Q: A proline in a loop is the most distinctive residue of this site on a HIT family protein from Streptomycetaceae. The target's sequence is: MTKTETETETETVKDMRDCAFCAIADGTAPANVVHEWPDALAIRPRSGGVNDGHVLVIPRVHVADAIEDPDVTAAAVRRAAQYAAEAGGDLNLITSVGADATQTVFHLHWHVVPRTAGDGLPLPWTPQHTARAAAAQNGAVS

The starting design, a 65-residue minibinder, is: QSYEYYREWWNEYRKSEDEMKNMTEEEAIAKFEKLAEEKGYPPKVLKFAIALVRERYEELRRAKQ

Predicted complex (target, then binder):
Amino acid sequence: MTKTETETETETVKDMRDCAFCAIADGTAPANVVHEWPDALAIRPRSGGVNDGHVLVIPRVHVADAIEDPDVTAAAVRRAAQYAAEAGGDLNLITSVGADATQTVFHLHWHVVPRTAGDGLPLPWTPQHTARAAAAQNGAVS
Amino acid sequence: QSYEYYREWWNEYRKSEDEMKNMTEEEAIAKFEKLAEEKGYPPKVLKFAIALVRERYEELRRAKQ
Repeated sequence: MTKTETETETETVKDMRDCAFCAIADGTAPANVVHEWPDALAIRPRSGGVNDGHVLVIPRVHVADAIEDPDVTAAAVRRAAQYAAEAGGDLNLITSVGADATQTVFHLHWHVVPRTAGDGLPLPWTPQHTARAAAAQNGAVS
Repeated sequence: QSYEYYREWWNEYRKSEDEMKNMTEEEAIAKFEKLAEEKGYPPKVLKFAIALVRERYEELRRAKQ
């Protein structure tokens, strides 16, 4: 039973049947849709995001992640860039591949995350930059 | 379910991109309308398919300038 459920969950990582984003694209689940394109949607994260401007851009075609079909990935990030250009300002465009990269919904999505100075949102290199700044300050004293 | 049809039309659209250079916009739309009838695409999927075709032809017209 547990083994079967585990195998189903593994297959579901690439399976469309229980995908929340497919349900949103199909119109069978509600979402805060802030923009529509023929091949993609922009939605607000359901549980809130990291800030007020955080949106997800998702292709209508189900692919699990950015590596399954690079042509779908390219089309989706084009829409994310179009959305970002209209919104303006500094921002990150982020997608994650796999659970170790913190992916929890296995339908490709591009995070559009607006950024402002001092907003406190770390990136993978934030610890290194903080350490370099500290070392440069201490090195001047040393 | 609509997600199955989205994958199918995406695959057909990708195959058609090079062919569209030698089709009129009307011919391309008719192709997708015929495919939709044959395959039973929901109207929403057909609407998005047609919208993408129209966008592509606008891009092709701009590229010829």

How do they meet?

A: The binder's helix 3 rests on that proline, the target's P38, and forms salt bridges to the target's R78 and R79. Helix 1 runs past the target's M16, D26, V61 and D71. Every structure here, and whether each change helps or hurts, is a computed prediction, unchecked by experiment.

Q: What does F48N do in the binder's helix 3?

A: Predicted binding is greatly improved, and this variant becomes the template for further changes. Asparagine lies against the target's P38 and R60, as phenylalanine did, so the contacts don't explain the gain. A small polar group may suit this partly charged surface better than a ring.

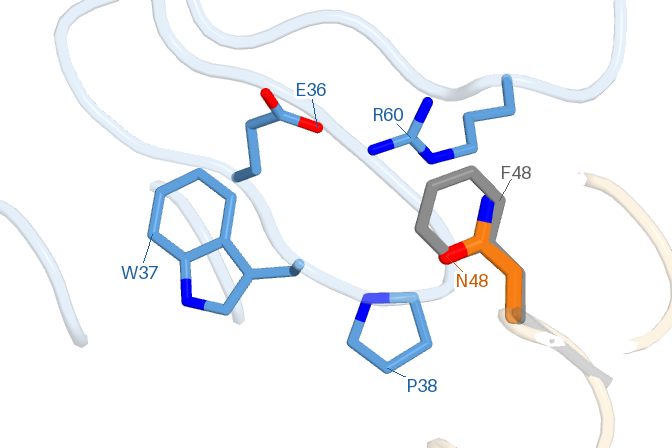
F48N near the target's P38 and R60, with the old side chain gray, the new one orange and target residues blue. The close-ups each come from a single predicted structure, whose polar contacts are dashed; the text counts only contacts that most of the models share.

Q: What about Y3S+L52F?

A: Predicted affinity is higher, and both changes enter the template. Position 3 in helix 1 trades packing on the target's M16 and R17 for a contact with C22. In helix 3, phenylalanine keeps the target's P38 and adds D39. Either change could be responsible.

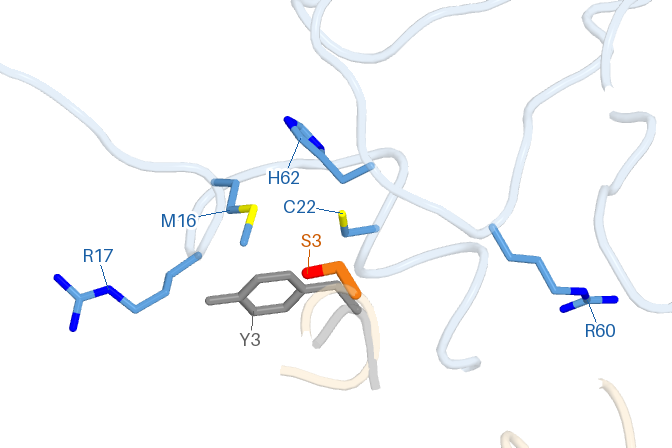
Y3S beside the target's M16, R17 and C22.

Q: And Q1N+S2L+F52L?

A: Predicted binding is essentially unchanged, so the template stays. Leucine 2 packs on the target's D26 and hydrogen-bonds to it through the binder's backbone, where serine made only a hydrogen bond. Position 1 remains a glancing contact, and position 52 keeps its partners.

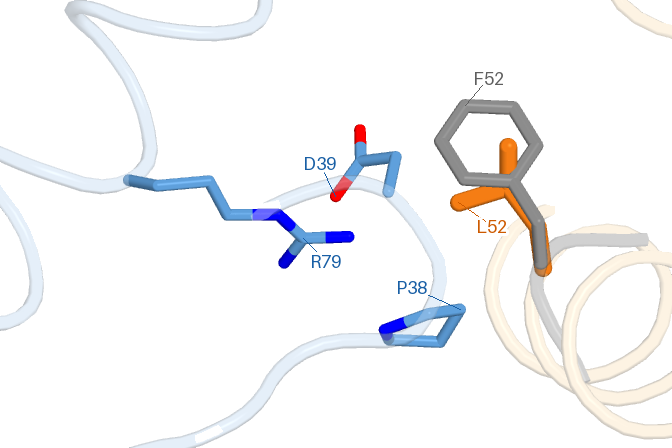
F52L beside the target's P38 and D39.

Q: How does S2L+W10L+F52L fare?

A: It is more likely to bind, by the model, and becomes the template. L2 again packs on the target's D26, and the binder's S3 hydrogen-bonds to the target's H62 backbone. W10 covered the target's V61, D71, V72 and A75, while leucine just grazes V72, so that broad contact seems dispensable. The previous variant also carried Q1N, so comparing the two doesn't isolate W10L.

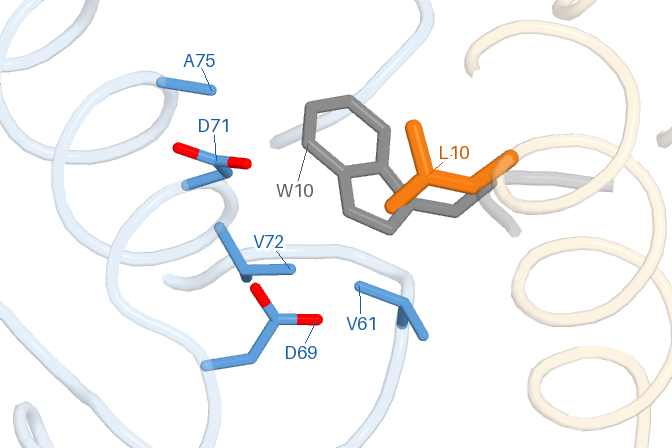
W10L facing the target's V61, D71, V72 and A75.

Q: What does Q1N do alone?

A: The predicted effect is negative. At the binder's tip, glutamine brushes the target's M16, R17, C22 and D26, while asparagine, one carbon shorter, reaches only D26. Reach may matter, though such faint contacts are weak evidence.

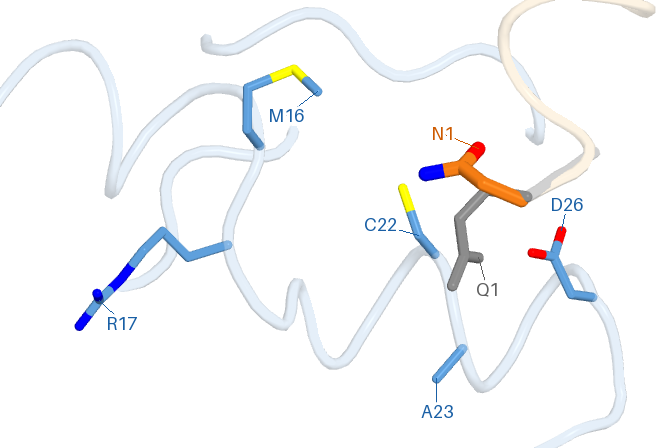
Q1N near the target's M16, R17, C22 and D26.

Q: What happens with E4M+R7W+E59N?

A: Predicted affinity holds level, and the template stays. Tryptophan 7 replaces arginine's salt bridge to the target's D69 with packing on D69 and V63 and a hydrogen bond to the H62 backbone. Position 4 leaves the target's M16, and position 59 loses its bridge to R78. Gains and losses may cancel.

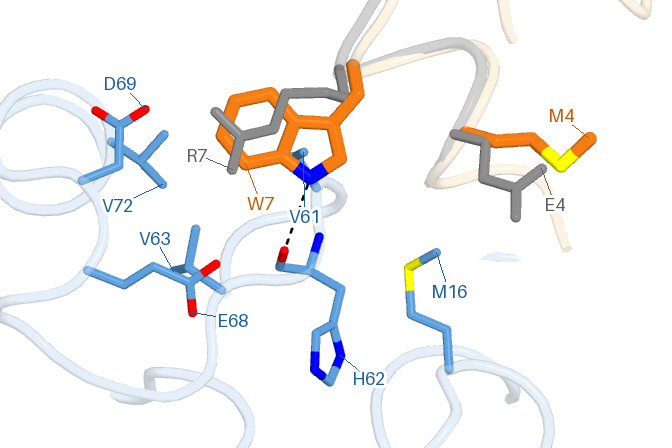
R7W and E4M with the target's M16, H62, V63 and D69.

Q: And Q1N+N22T?

A: Predicted binding is reduced. Position 22 has no steady target contact either way, while position 1 slips off the target's C22. The binder's Y6 also loses the target's V61, and its R14 loses D69. Q1N alone could account for the drop.

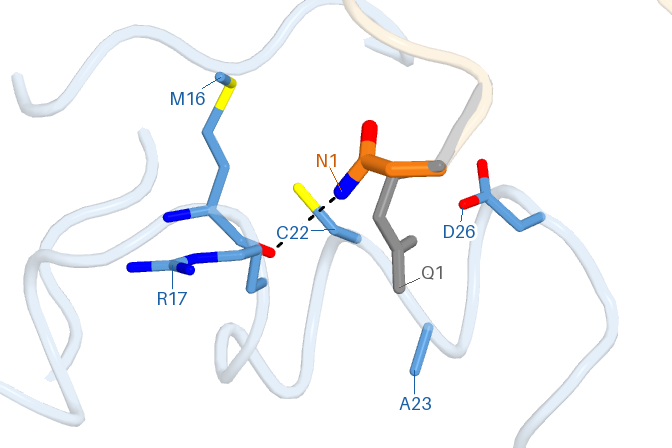
Q1N beside the target's M16, R17 and D26.

Q: What about L2E+K44N+E55N?

A: This variant is far less likely to bind, by the model, and has no reliable placement on the target. In the template, L2 packs on the target's D26, K44 hydrogen-bonds to its A25 backbone, and E55 pairs with its R79. Glutamate beside D26 could be repelled, but the three effects can't be separated.

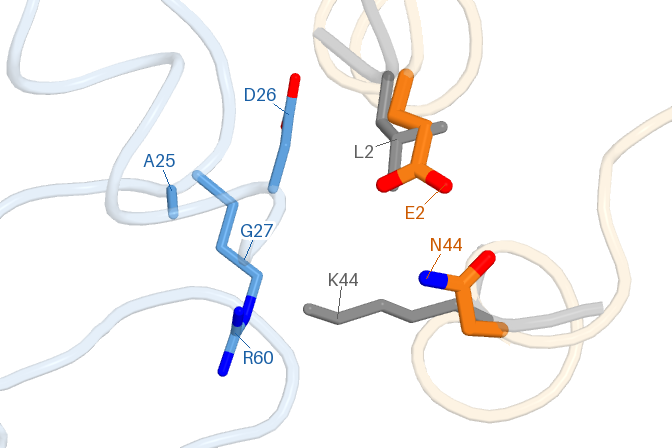
K44N and L2E, laid onto the template's pose, near the target's A25, D26 and R60.

Q: Does L35I matter?

A: The predicted effect is neutral, and the template is kept. Neither side chain at this helix 2 position has steady contact with the target, and the swap preserves size and hydrophobicity.

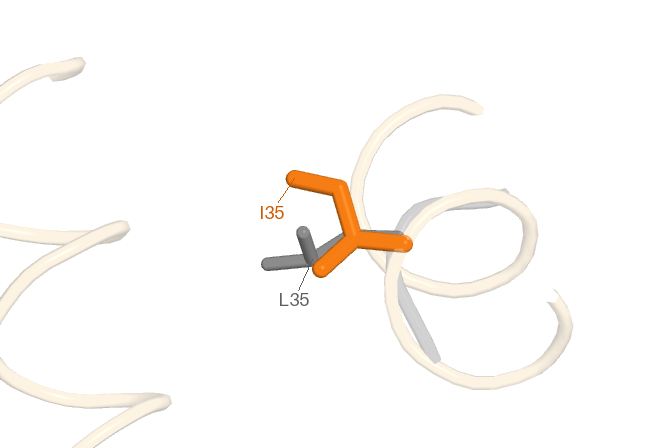
L35I, with no target residue close enough to draw.

Q: How about L2N+R14V+N48Q?

A: Predicted affinity is much lower, and the binder's position becomes uncertain. The changes replace the leucine on the target's D26, remove the charge paired with its D69, and lengthen the amide on its P38. Any of these could contribute.

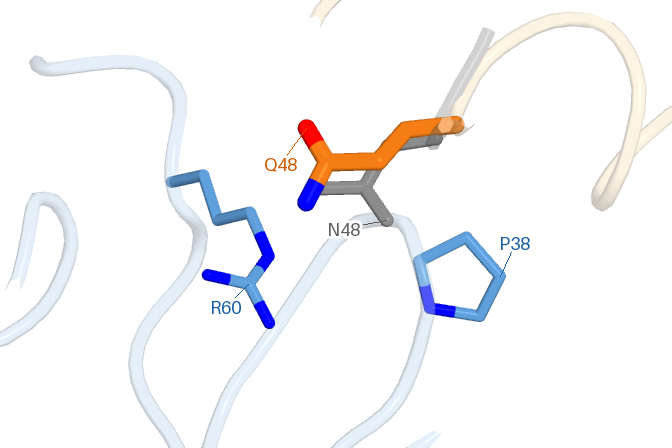
N48Q near the target's P38 and R60.

Q: What does Y6Q do?

A: It is expected to hurt badly. In helix 1, tyrosine packs on the target's R60 and V61, while glutamine keeps only R60. The binder's R14 also loses the target's D69, and its L52 loses D39. A flat ring probably covers the valine and arginine's carbon chain better than a flexible amide can.

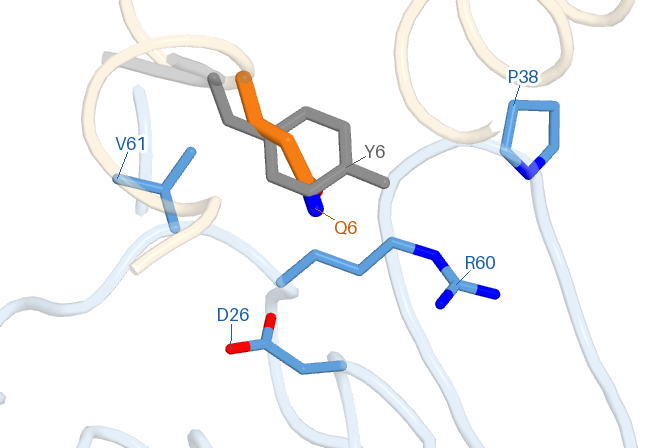
Y6Q beside the target's R60 and V61.

Q: And L10F+L60M?

A: Predicted binding is about the same, so neither is kept. Phenylalanine 10 restores packing on the target's D71, V72 and A75, while the binder's R7 swaps its bridge to D69 for a hydrogen bond to the H62 backbone. The binder's position 60 makes no steady contact. Filling this patch again brings no evident benefit.

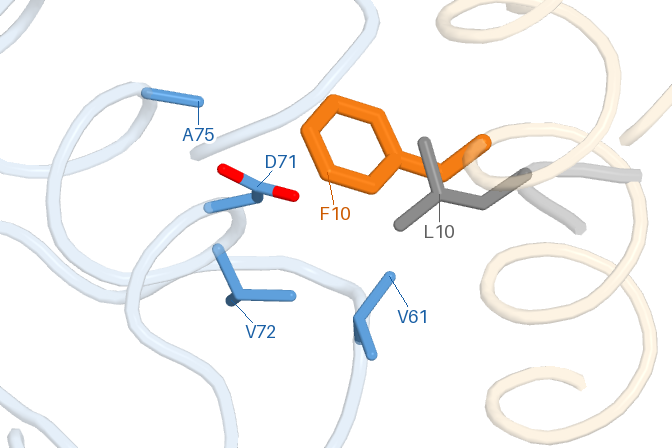
L10F facing the target's D71, V72 and A75.

Q: What comes of Q1N+E4P+R14L?

A: The variant is less likely to bind, by the model. Position 1 now packs on the target's M16, which position 4 leaves. Leucine 14 trades the salt bridge to the target's D69 for packing on D71. Proline can disturb a helix, but Q1N is already unfavorable alone.

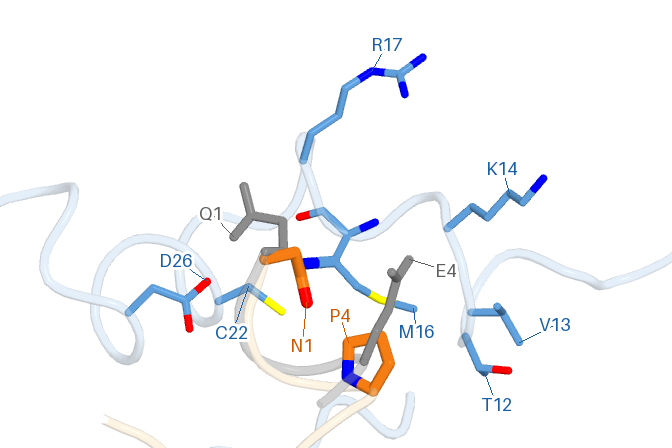
Q1N and E4P near the target's M16, R17 and D26.

Q: What about Q1N+N11Y?

A: Predicted affinity is lower. Position 11 makes no steady contact as either residue, and position 1 loses its light touch on the target's M16 and R17. The result resembles Q1N alone, so it says little about tyrosine.

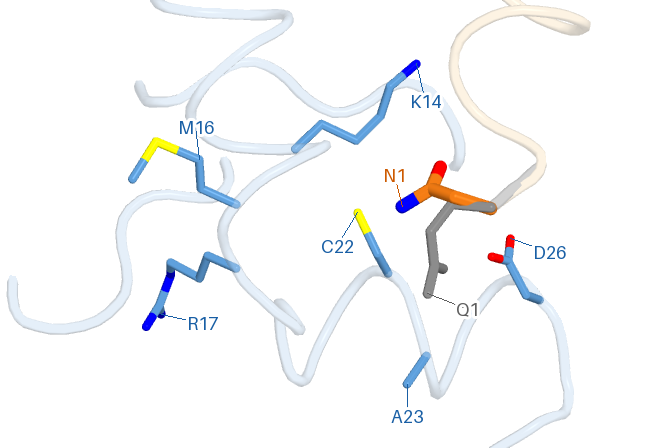
Q1N with the target's M16, R17, C22 and D26.

Q: And L2N+R7H+E55Q?

A: The predicted effect is strongly negative, with no dependable binding arrangement. The changes remove the leucine on the target's D26 and the charges paired with its D69 and R79. All three variants replacing L2 with a polar residue fail to settle, though each carries other changes.

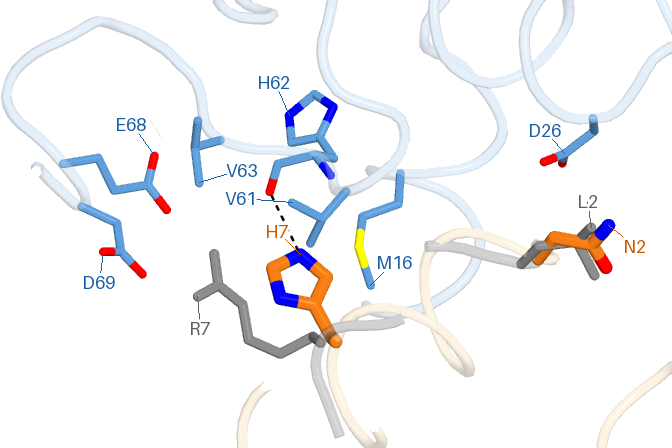
R7H and L2N near the target's D26, V61 and D69.

Q: How does S3H+K44R+E59Y do?

A: Predicted binding is sharply reduced. Histidine 3 packs on the target's M16, C22 and H62 but loses serine's hydrogen bond to the H62 backbone. Arginine 44 loses the bond to the target's A25 backbone and remains near the like-charged R60. Tyrosine 59 gives up the target's R78. New packing apparently fails to replace these polar links.

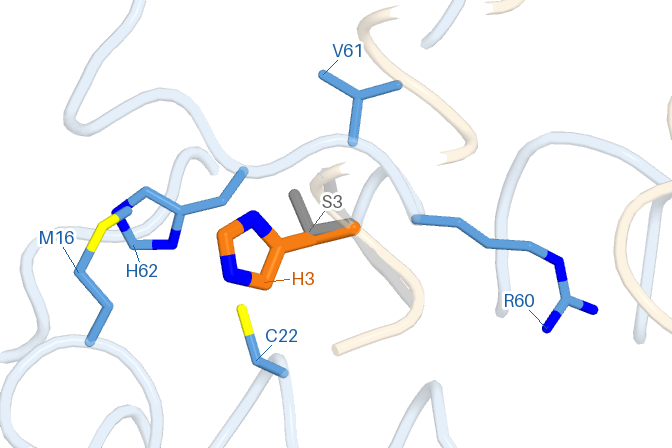
S3H among the target's M16, C22 and H62.

Q: What does L52A do?

A: Predicted affinity barely moves, and the template stays. Alanine keeps the target's P38 and loses D39, while the binder's W9 gains contact with P38, perhaps compensating. The contacts from Y6 to the target's V61, R14 to its D69 and K44 to its A25 also vanish, so losing these need not be costly.

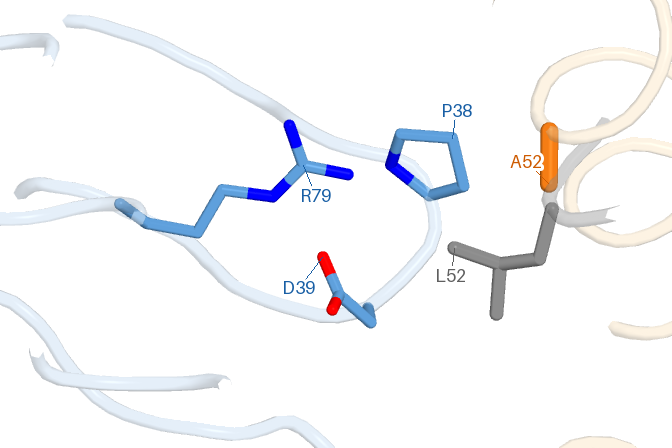
L52A next to the target's P38 and D39.

Q: What about Q1D+E4K+N48D?

A: Together they are expected to hurt severely. Aspartate 48 stays on the target's P38 and gains a salt bridge to R60, while lysine 4 leaves M16. Aspartate 1 makes a backbone hydrogen bond to the target's D26 but brings a like charge near it. The culprit is unclear, and the new bridge doesn't rescue the variant.

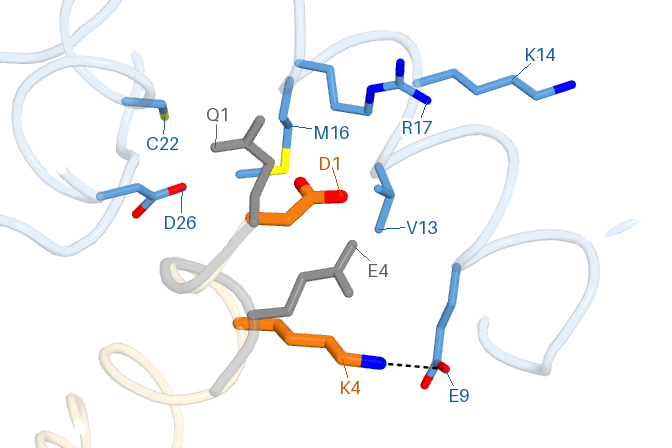
Q1D and E4K near the target's M16, R17 and D26.

Q: And N48L?

A: Predicted binding is greatly reduced. Leucine keeps the target's P38 and adds R60, while the binder's R14 loses the target's D69 and its L52 loses D39. Phenylalanine also trails asparagine by far, suggesting that this position disfavors hydrophobic bulk.

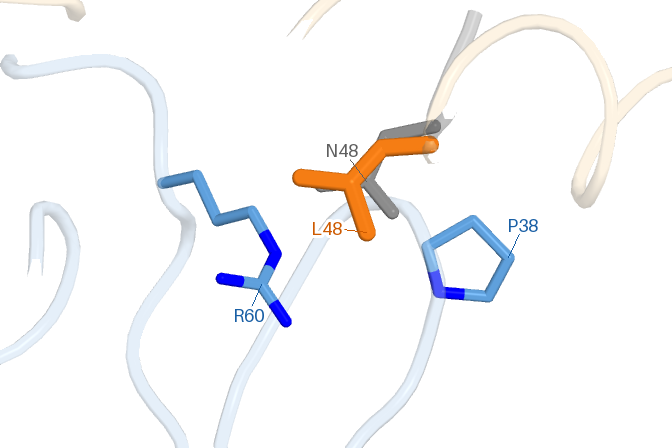
N48L against the target's P38 and R60.

Q: Which design comes out best?

A: The template with S2L+Y3S+W10L+F48N, position 52 having returned to leucine. Its modelled interface is confident, and its predicted binding is far better than the start's. Its sequence is: QLSEYYREWLNEYRKSEDEMKNMTEEEAIAKFEKLAEEKGYPPKVLKNAIALVRERYEELRRAKQ

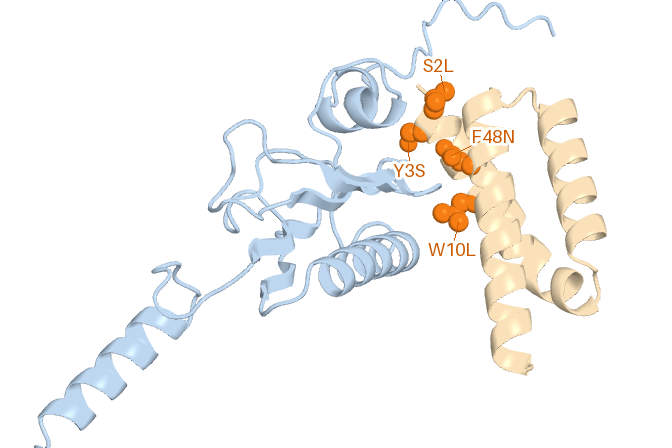
The final complex, with the target pale blue, the binder pale orange and side chains that differ from the start as orange spheres.

Q: What does this target want from a binder?

A: Most clearly, the predictions favor a small neutral amide, N48, on the target's P38, and an aromatic ring, Y6, over its R60 and V61. They also prefer glutamine to asparagine at the binder's tip. Combined changes suggest, less firmly, leucine at position 2 against the target's D26 and serine at position 3 by its H62 backbone.

The binder's R7 and R14 pair with the target's D69, E55 with R79, and E59 with R78, though no variant tests these charges singly. Positions 10 and 52 tolerate different sizes. The predictions argue against hydrophobic bulk at 48, glutamine at 6 and, tentatively, polar replacements for L2, and they do not reward extra contact for its own sake.